User: The target is a bacterial glyoxalase: MEKPHGKFVWNELNTRDVEGAKSFLSAALGWTFEAAPMPGFTYWIIKRGDERIGGIFDLNSDEGCKGVPEHWLTYIAVDDVDARLKVALSVGAKEGRPPQDIPGVGRMAVLQQPGGATIAWLTPKPI

The starting antibody Fv, with heavy (HC) and light (LC) chains each numbered sequentially, is: VH: QITLKESGPTLVKPTQTLTLTCTFSGFKLRGRYTYISWIRQPPGKALEWLALIFGEGDTRNNPSLKSRLTVTKDTSKNQVVLTMTNMDPVDTATYYCARKTPNGAFGYWGQGTLVTVSS VL: DIQMTQSPSSLSTSVGDRVTITCRASQGINNSVAWYQQKPGKAPKLLIYEASNLESGVASRFSGSGSGTDFTFTISSLQPEDVATYFCQQTLTSLATFGQGTKLEIK

Modelled complex:
Amino acid sequence: MEKPHGKFVWNELNTRDVEGAKSFLSAALGWTFEAAPMPGFTYWIIKRGDERIGGIFDLNSDEGCKGVPEHWLTYIAVDDVDARLKVALSVGAKEGRPPQDIPGVGRMAVLQQPGGATIAWLTPKPI
Amino acid sequence: QITLKESGPTLVKPTQTLTLTCTFSGFKLRGRYTYISWIRQPPGKALEWLALIFGEGDTRNNPSLKSRLTVTKDTSKNQVVLTMTNMDPVDTATYYCARKTPNGAFGYWGQGTLVTVSS
Amino acid sequence: DIQMTQSPSSLSTSVGDRVTITCRASQGINNSVAWYQQKPGKAPKLLIYEASNLESGVASRFSGSGSGTDFTFTISSLQPEDVATYFCQQTLTSLATFGQGTKLEIK
């Protein structure tokens, strides 16, 4: 697989009403959902046919997300999350989630762009 | 109501390993955004951040001390444990565990525990 | 590392006076500054976050301002119970760094 640096690679709905969101997206777009159990909550993978196209994260599952409005979080692949976060901070970004290894997925961080938009960096784990 | 409390020895000898426990209530340490930090303050001196641990188990250590520090958690007991090796008299300090509020600042602190390192 | 340099290191003034304490970051940190009060033998108490926002339950005589690298903490009218050490913290990154503190006393 080619290295995806600089490409949008995942979209994740962050919501407090997971079942309502699944019902809406199923009715509106015909999307289906695959459970990925996590400690204390279920992460849902959004599918179009057999294609995994995004995810659904339950904002209620994390005390650190209290008061965070519902949103879609876009993941952009980067060569080195730590290095790219450092650069982003130097040009006016704010750290939301410091770099963290996510088993089976890769290394990620969450940040806020200077204009206020929230995005994520991701260095995917090799296949 | 969120509370944190530090426990452990108040006196250790040079070269010994310090183990401190932070027992917390009013929240669960879980997820990718919630973390607990260890912070110390030598008598009359500035606060120094030591380490943190996320609910998902990821940790960060102060680079100047990194090989001496280990942070672990026991989610079933609502506890976080700091281990610091090779203690020296300069490590005498009050040790705090703390948690950030959603606004990004430390709004929740334990009462602190003074650890004295001497022969 | 983002260093926070605080001034003055100590200050002695009278009840009712306006108190001003400054903090300078070694690089731009937008508004990512918190201010704390610490009384002897006690844990720090958060007063101000994001440079200028009062924490819930904090008296209105406390305020903060600034952005970028230069930040100011103000007590509009000093009260006897405000005798404490005050310090800033950069909140831009999870690797927190603190100012050295300003010891505030009443004449």

Advisor: All structures and outcomes here are computed predictions rather than measurements.

User: If HC Tyr33Ile and LC Asn31Asp go in, is the complex more or less stable?

Advisor: Much less stable, by prediction. HC Tyr33 lies against target Asp62, Gly64, Cys65, Arg97 and Val110, while LC Asn31 only grazes target Lys94. The variant cannot be placed reliably. Losing the broad ring is a plausible cause, though the changes are not separated.

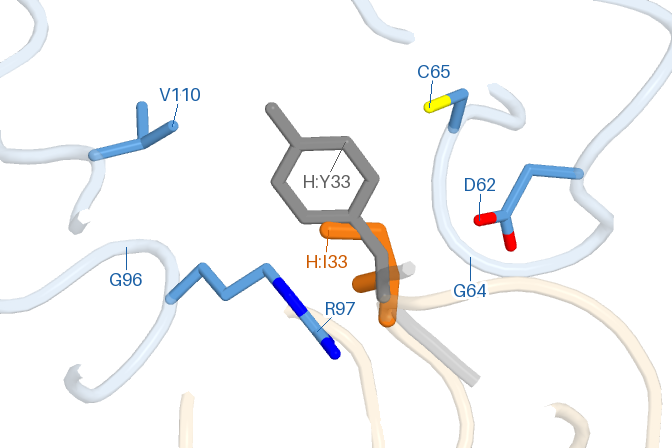
HC Tyr33Ile near target Asp62, Cys65 and Arg97, with the old side chain gray, the new orange and the target's residues blue. The close-ups each come from a single predicted structure, whose polar contacts are dashed; the discussion ignores those that don't recur across predictions.

User: Do HC Thr101Asn and Gly104Asn make a stronger or weaker binder?

Advisor: Stronger, as modelled, so this becomes the parent for further changes. Neither old residue has a steady target contact. HC Asn101 still has none, but the HC Asn104 amide hydrogen-bonds to the backbone of target Glu95, which may help. Elsewhere, HC Arg32 and Tyr35 gain packing, while HC Arg30 loses a hydrogen bond.

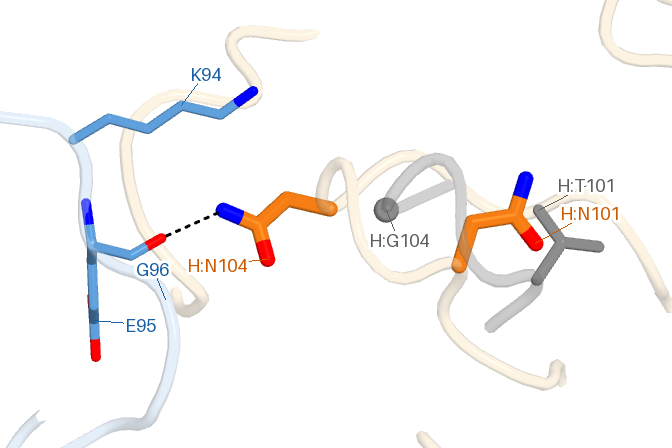
HC Thr101Asn and Gly104Asn with target Lys94, Glu95 and Gly96.

User: Should HC Gly31Ile with Arg99Lys bind less well than the parent?

Advisor: Yes, weaker binding is anticipated, and the parent stays. The old residues only brush target Asp62 and Glu63, respectively, and the variant has no dependable pose, so contacts leave this unexplained.

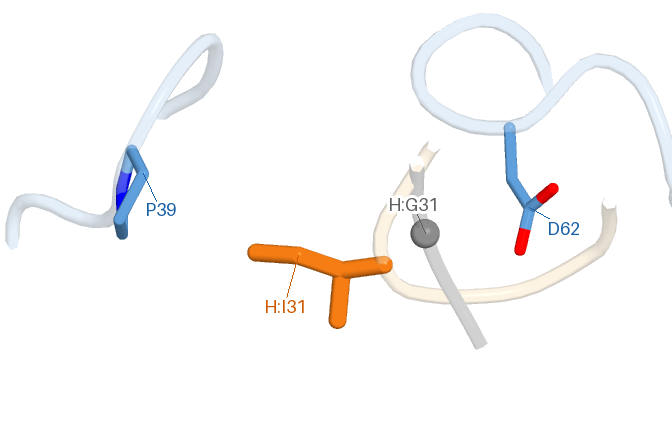
HC Gly31Ile, overlaid on the parent's pose, near target Pro39 and Asp62.

User: What do HC Asn103Asp and Ala105Ser do to the complex's stability?

Advisor: Predicted stability rises, and both carry forward. HC residue 103 goes from grazing target Lys94 to bonding with it through its own backbone, and its new negative charge may suit that lysine. HC residue 105 has no steady contact either way, though its contribution is not isolated.

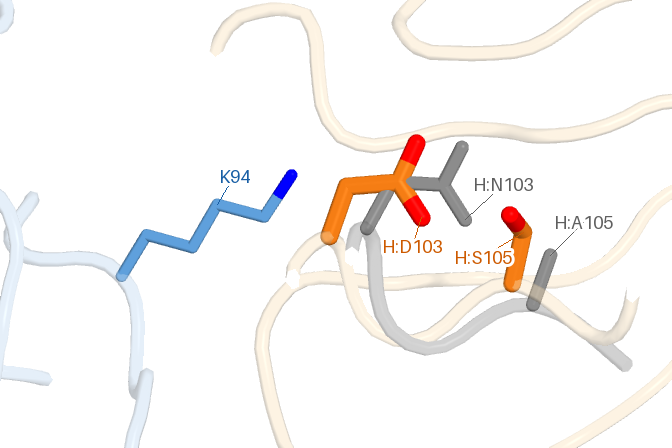
HC Asn103Asp and Ala105Ser with target Lys94.

User: Is binding stronger or weaker with HC Tyr33Arg and Phe54Leu?

Advisor: Weaker, by prediction, so neither is kept. HC Arg33 still meets target Gly64 and Cys65, but trades Arg97 for Val68. HC Leu54 retains the contacts with target Pro98 and Gln100. Lost aromatic surface or repulsion from target Arg97 could be responsible.

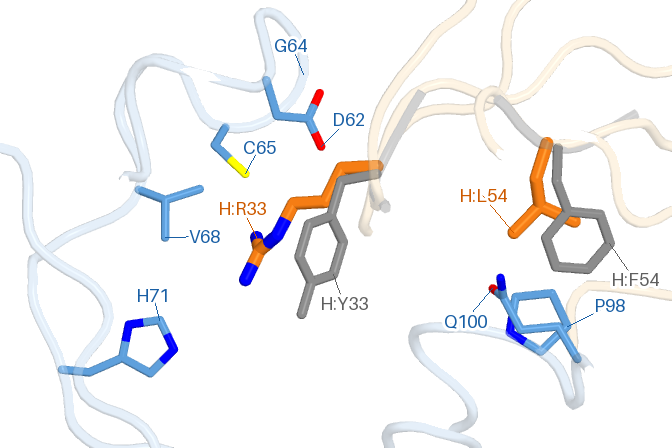
HC Tyr33Arg and Phe54Leu with target Cys65, Val68, Pro98 and Gln100.

User: Would you anticipate poorer binding from HC Lys100Gly with Pro102Ile?

Advisor: No, better binding is anticipated, making this the parent. HC residue 100 gives up a faint contact with target Gly96. HC Ile102 now rests on that glycine and forms a backbone-to-backbone hydrogen bond with target Gly64, which proline only skims. Proline lacks a backbone NH, so replacing it may enable the bond, perhaps helped by glycine's flexibility. HC Arg32 also gains bonds to target Tyr75 and Arg97.

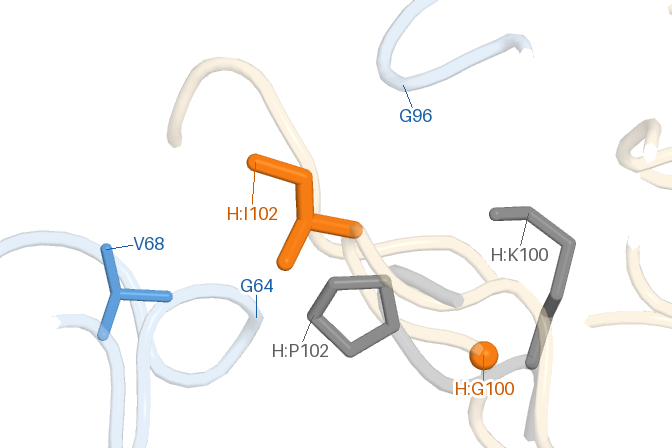
HC Lys100Gly and Pro102Ile with target Gly64, Val68 and Gly96.

User: With HC Arg30Asn and LC Ser32Gln, is the complex more or less stable?

Advisor: Far less stable in the model, so both are dropped. HC residue 30 exchanges packing on target Gly40 for glancing contacts, while LC residue 32 stays against target Lys94. HC Phe27 and Thr34 lose contacts with target Glu63, and the Lys94 bond moves from HC Asp103 to Ile102, suggesting a wider disturbance.

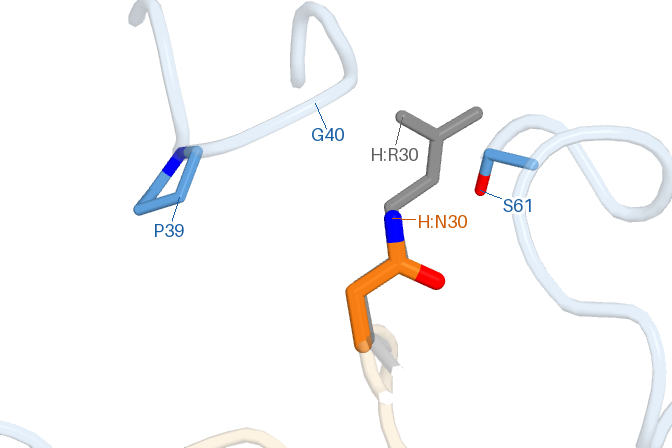
HC Arg30Asn near target Pro39, Gly40 and Ser61.

User: Does HC Tyr33Ala alone strengthen or weaken binding?

Advisor: It greatly weakens predicted binding, and the parent stands. The tyrosine spans target Asp62, Gly64, Cys65, Gly96, Arg97 and Val110. With alanine, no reliable pose emerges, presumably because a methyl group cannot fill that space.

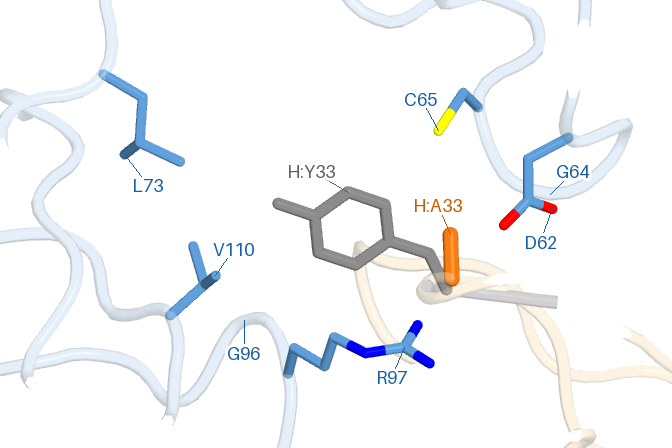
HC Tyr33Ala with target Asp62, Cys65, Arg97 and Val110.

User: Should HC Arg30Ala with LC Leu92Glu bind less well?

Advisor: No, comparable binding is anticipated, and the parent is retained. HC Ala30 gives up packing on target Gly40. LC residue 92 shifts from target Lys94 to Leu89, keeping its backbone bond with Glu95. Neither original side chain appears essential.

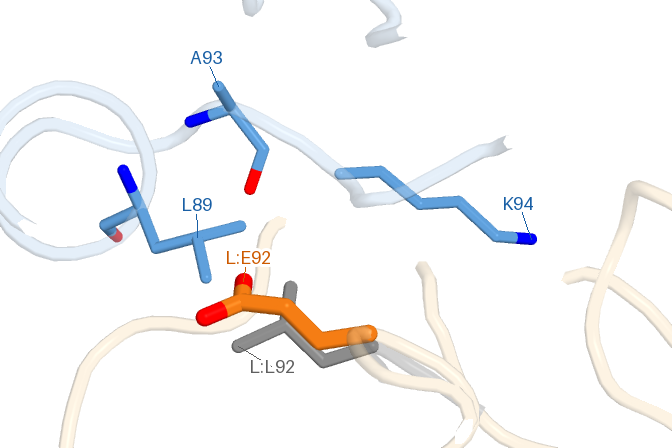
LC Leu92Glu near target Leu89, Ala93 and Lys94.

User: Do HC Tyr33Phe and Arg60Lys raise or lower the complex's stability?

Advisor: Computed stability falls sharply, so neither stays. HC Phe33 keeps the tyrosine's contacts, and HC Lys60 still meets target Pro98 and Pro99, although HC Arg32 loses packing on target Arg97 and Met108. The contacts do not readily explain so large a drop, and the missing hydroxyl cannot be singled out.

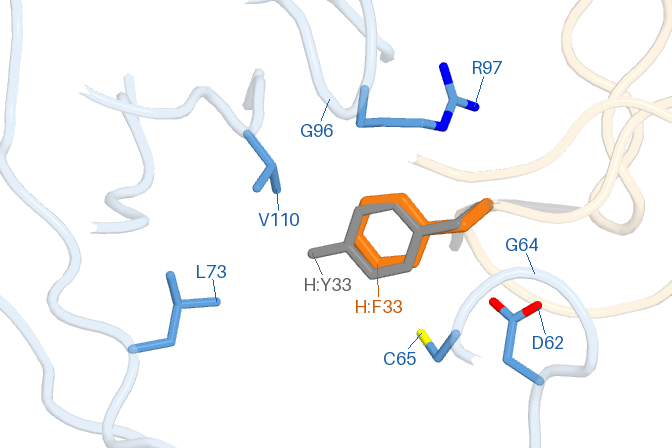
HC Tyr33Phe with target Asp62, Leu73, Arg97 and Val110.

User: Is the variant with HC Asp58Glu and LC Thr91Tyr stronger or weaker?

Advisor: Much weaker, by prediction, and it is set aside. HC Asp58 forms a salt bridge with target Arg97, while LC Thr91 hardly reaches target Lys94. Either larger replacement might fit poorly, but there is no trustworthy pose to show it.

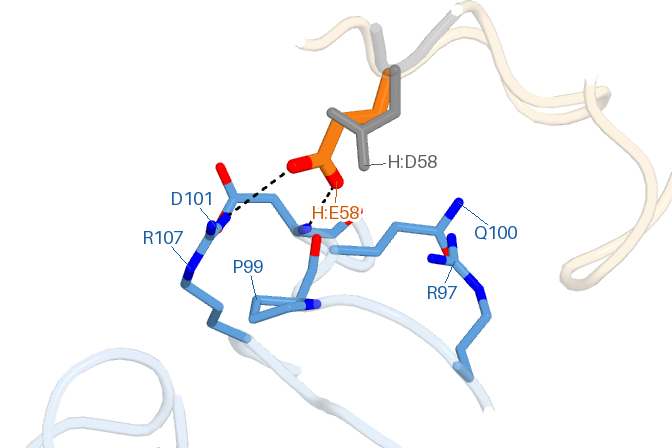
HC Asp58Glu near target Arg97, Gln100 and Arg107.

User: Would HC Glu56His with LC Ser32Trp bind less well than the parent?

Advisor: Yes, far weaker binding is expected, so the parent remains. HC His56 keeps the hydrogen bond to target Gln100 but loses the Arg97 salt bridge. LC Trp32 stays on target Lys94 and adds Gly92 and Gln112, while HC Arg32 loses its bonds to target Tyr75 and Arg97. The losses seem to outweigh the additions.

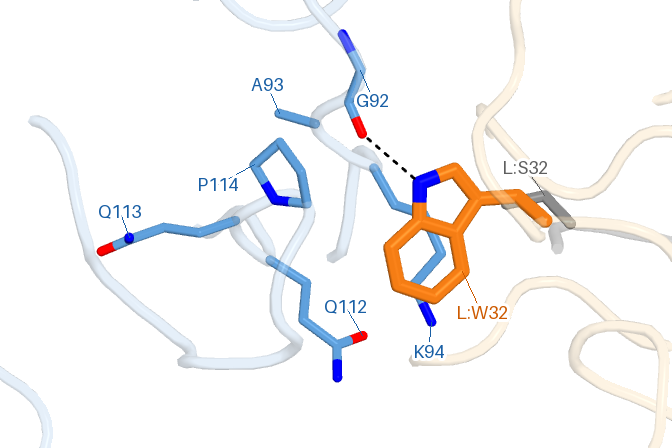
LC Ser32Trp with target Gly92, Lys94 and Gln112.

User: If HC Arg32Met goes in, is the complex more or less stable?

Advisor: Much less stable, as computed, so arginine stays. Methionine keeps the backbone bonds to target Asp62 and Arg97 and the packing on Met108, but loses the Glu12 salt bridge, Tyr75 hydrogen bond and Arg97 packing. Arginine's charged tip therefore seems important.

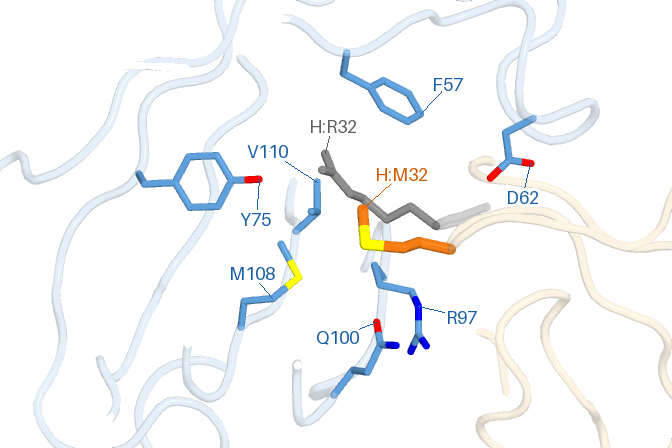
HC Arg32Met with target Asp62, Tyr75, Arg97 and Met108.

User: Do HC Arg32Gln and Tyr33Met give a stronger or weaker binder?

Advisor: A far weaker one is predicted, and neither is adopted. The variant finds no convincing placement. Neutral glutamine cannot replace the salt bridge to target Glu12, and methionine probably cannot reproduce the ring's packing around target Cys65 and Arg97.

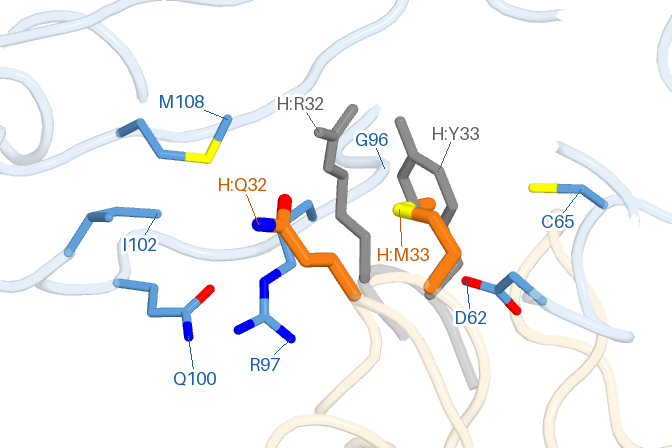
HC Arg32Gln and Tyr33Met with target Asp62, Cys65, Arg97 and Met108.

User: Would you expect LC Leu92Met to bind less well?

Advisor: No, better binding is expected, and it becomes the parent. Packing moves from target Lys94 to Gly92, while the backbone bond with Glu95 persists. Unbranched methionine may fit this edge better. HC Arg60 also no longer sits close to target Arg97, possibly easing repulsion.

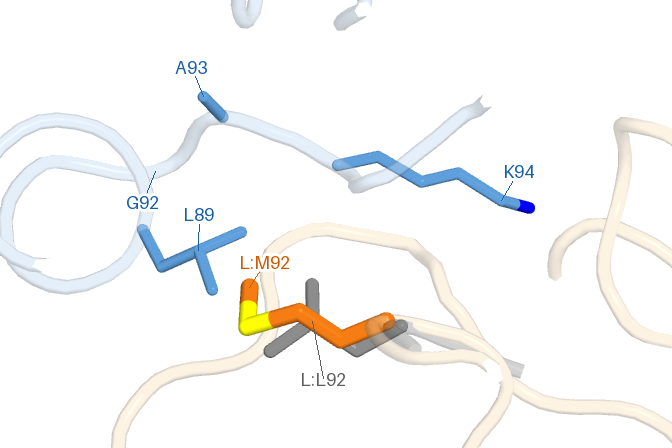
LC Leu92Met near target Leu89, Gly92 and Lys94.

User: Does HC Thr34Tyr leave the complex more or less stable?

Advisor: Far less stable, by prediction, so threonine stays. It hydrogen-bonds with target Asp62 and the backbones of Glu63 and Gly64. The variant's pose is uncertain, but tyrosine is probably too bulky to preserve this network.

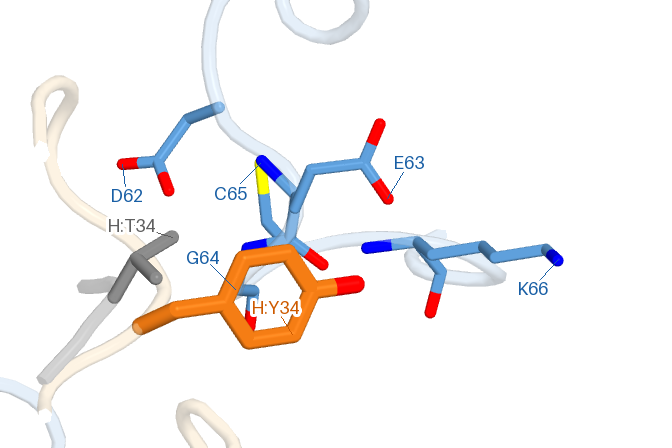
HC Thr34Tyr, overlaid on the parent's pose, near target Asp62, Glu63 and Gly64.

User: Which design is best overall?

Advisor: It combines HC Lys100Gly, Thr101Asn, Pro102Ile, Asn103Asp, Gly104Asn and Ala105Ser with LC Leu92Met, and is predicted to bind far better than the start: VH: QITLKESGPTLVKPTQTLTLTCTFSGFKLRGRYTYISWIRQPPGKALEWLALIFGEGDTRNNPSLKSRLTVTKDTSKNQVVLTMTNMDPVDTATYYCARGNIDNSFGYWGQGTLVTVSS VL: DIQMTQSPSSLSTSVGDRVTITCRASQGINNSVAWYQQKPGKAPKLLIYEASNLESGVASRFSGSGSGTDFTFTISSLQPEDVATYFCQQTMTSLATFGQGTKLEIK

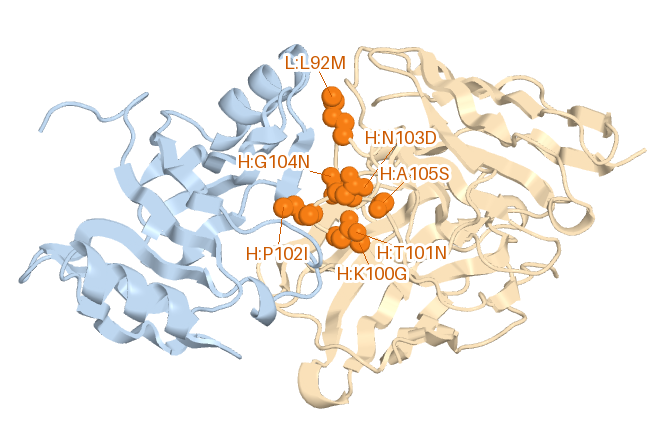
The final complex, with the target pale blue, the binder pale orange and changed side chains as orange spheres.

User: What does this target want from a binder?

Advisor: The predictions favor a core in the first HC binding loop: Arg32 reaching target Glu12 and Tyr75, the Tyr33 ring spanning target Cys65 and Arg97, and small, polar Thr34 bonding to the target's Asp62 loop. Around it, the favored design sets acids against basic residues, with HC Glu56 and Asp58 at target Arg97, and HC Asp103 and LC Glu50 at target Lys94.

They also favor flexible, nonpolar LC Met92, and bonds to the target's backbone from HC Ile102 and Asn104, although the HC gains all come from paired changes. HC position 30 appears more tolerant. They argue against removing the charge of HC Arg32, stripping the ring from HC Tyr33, or putting a bulky ring at HC position 34.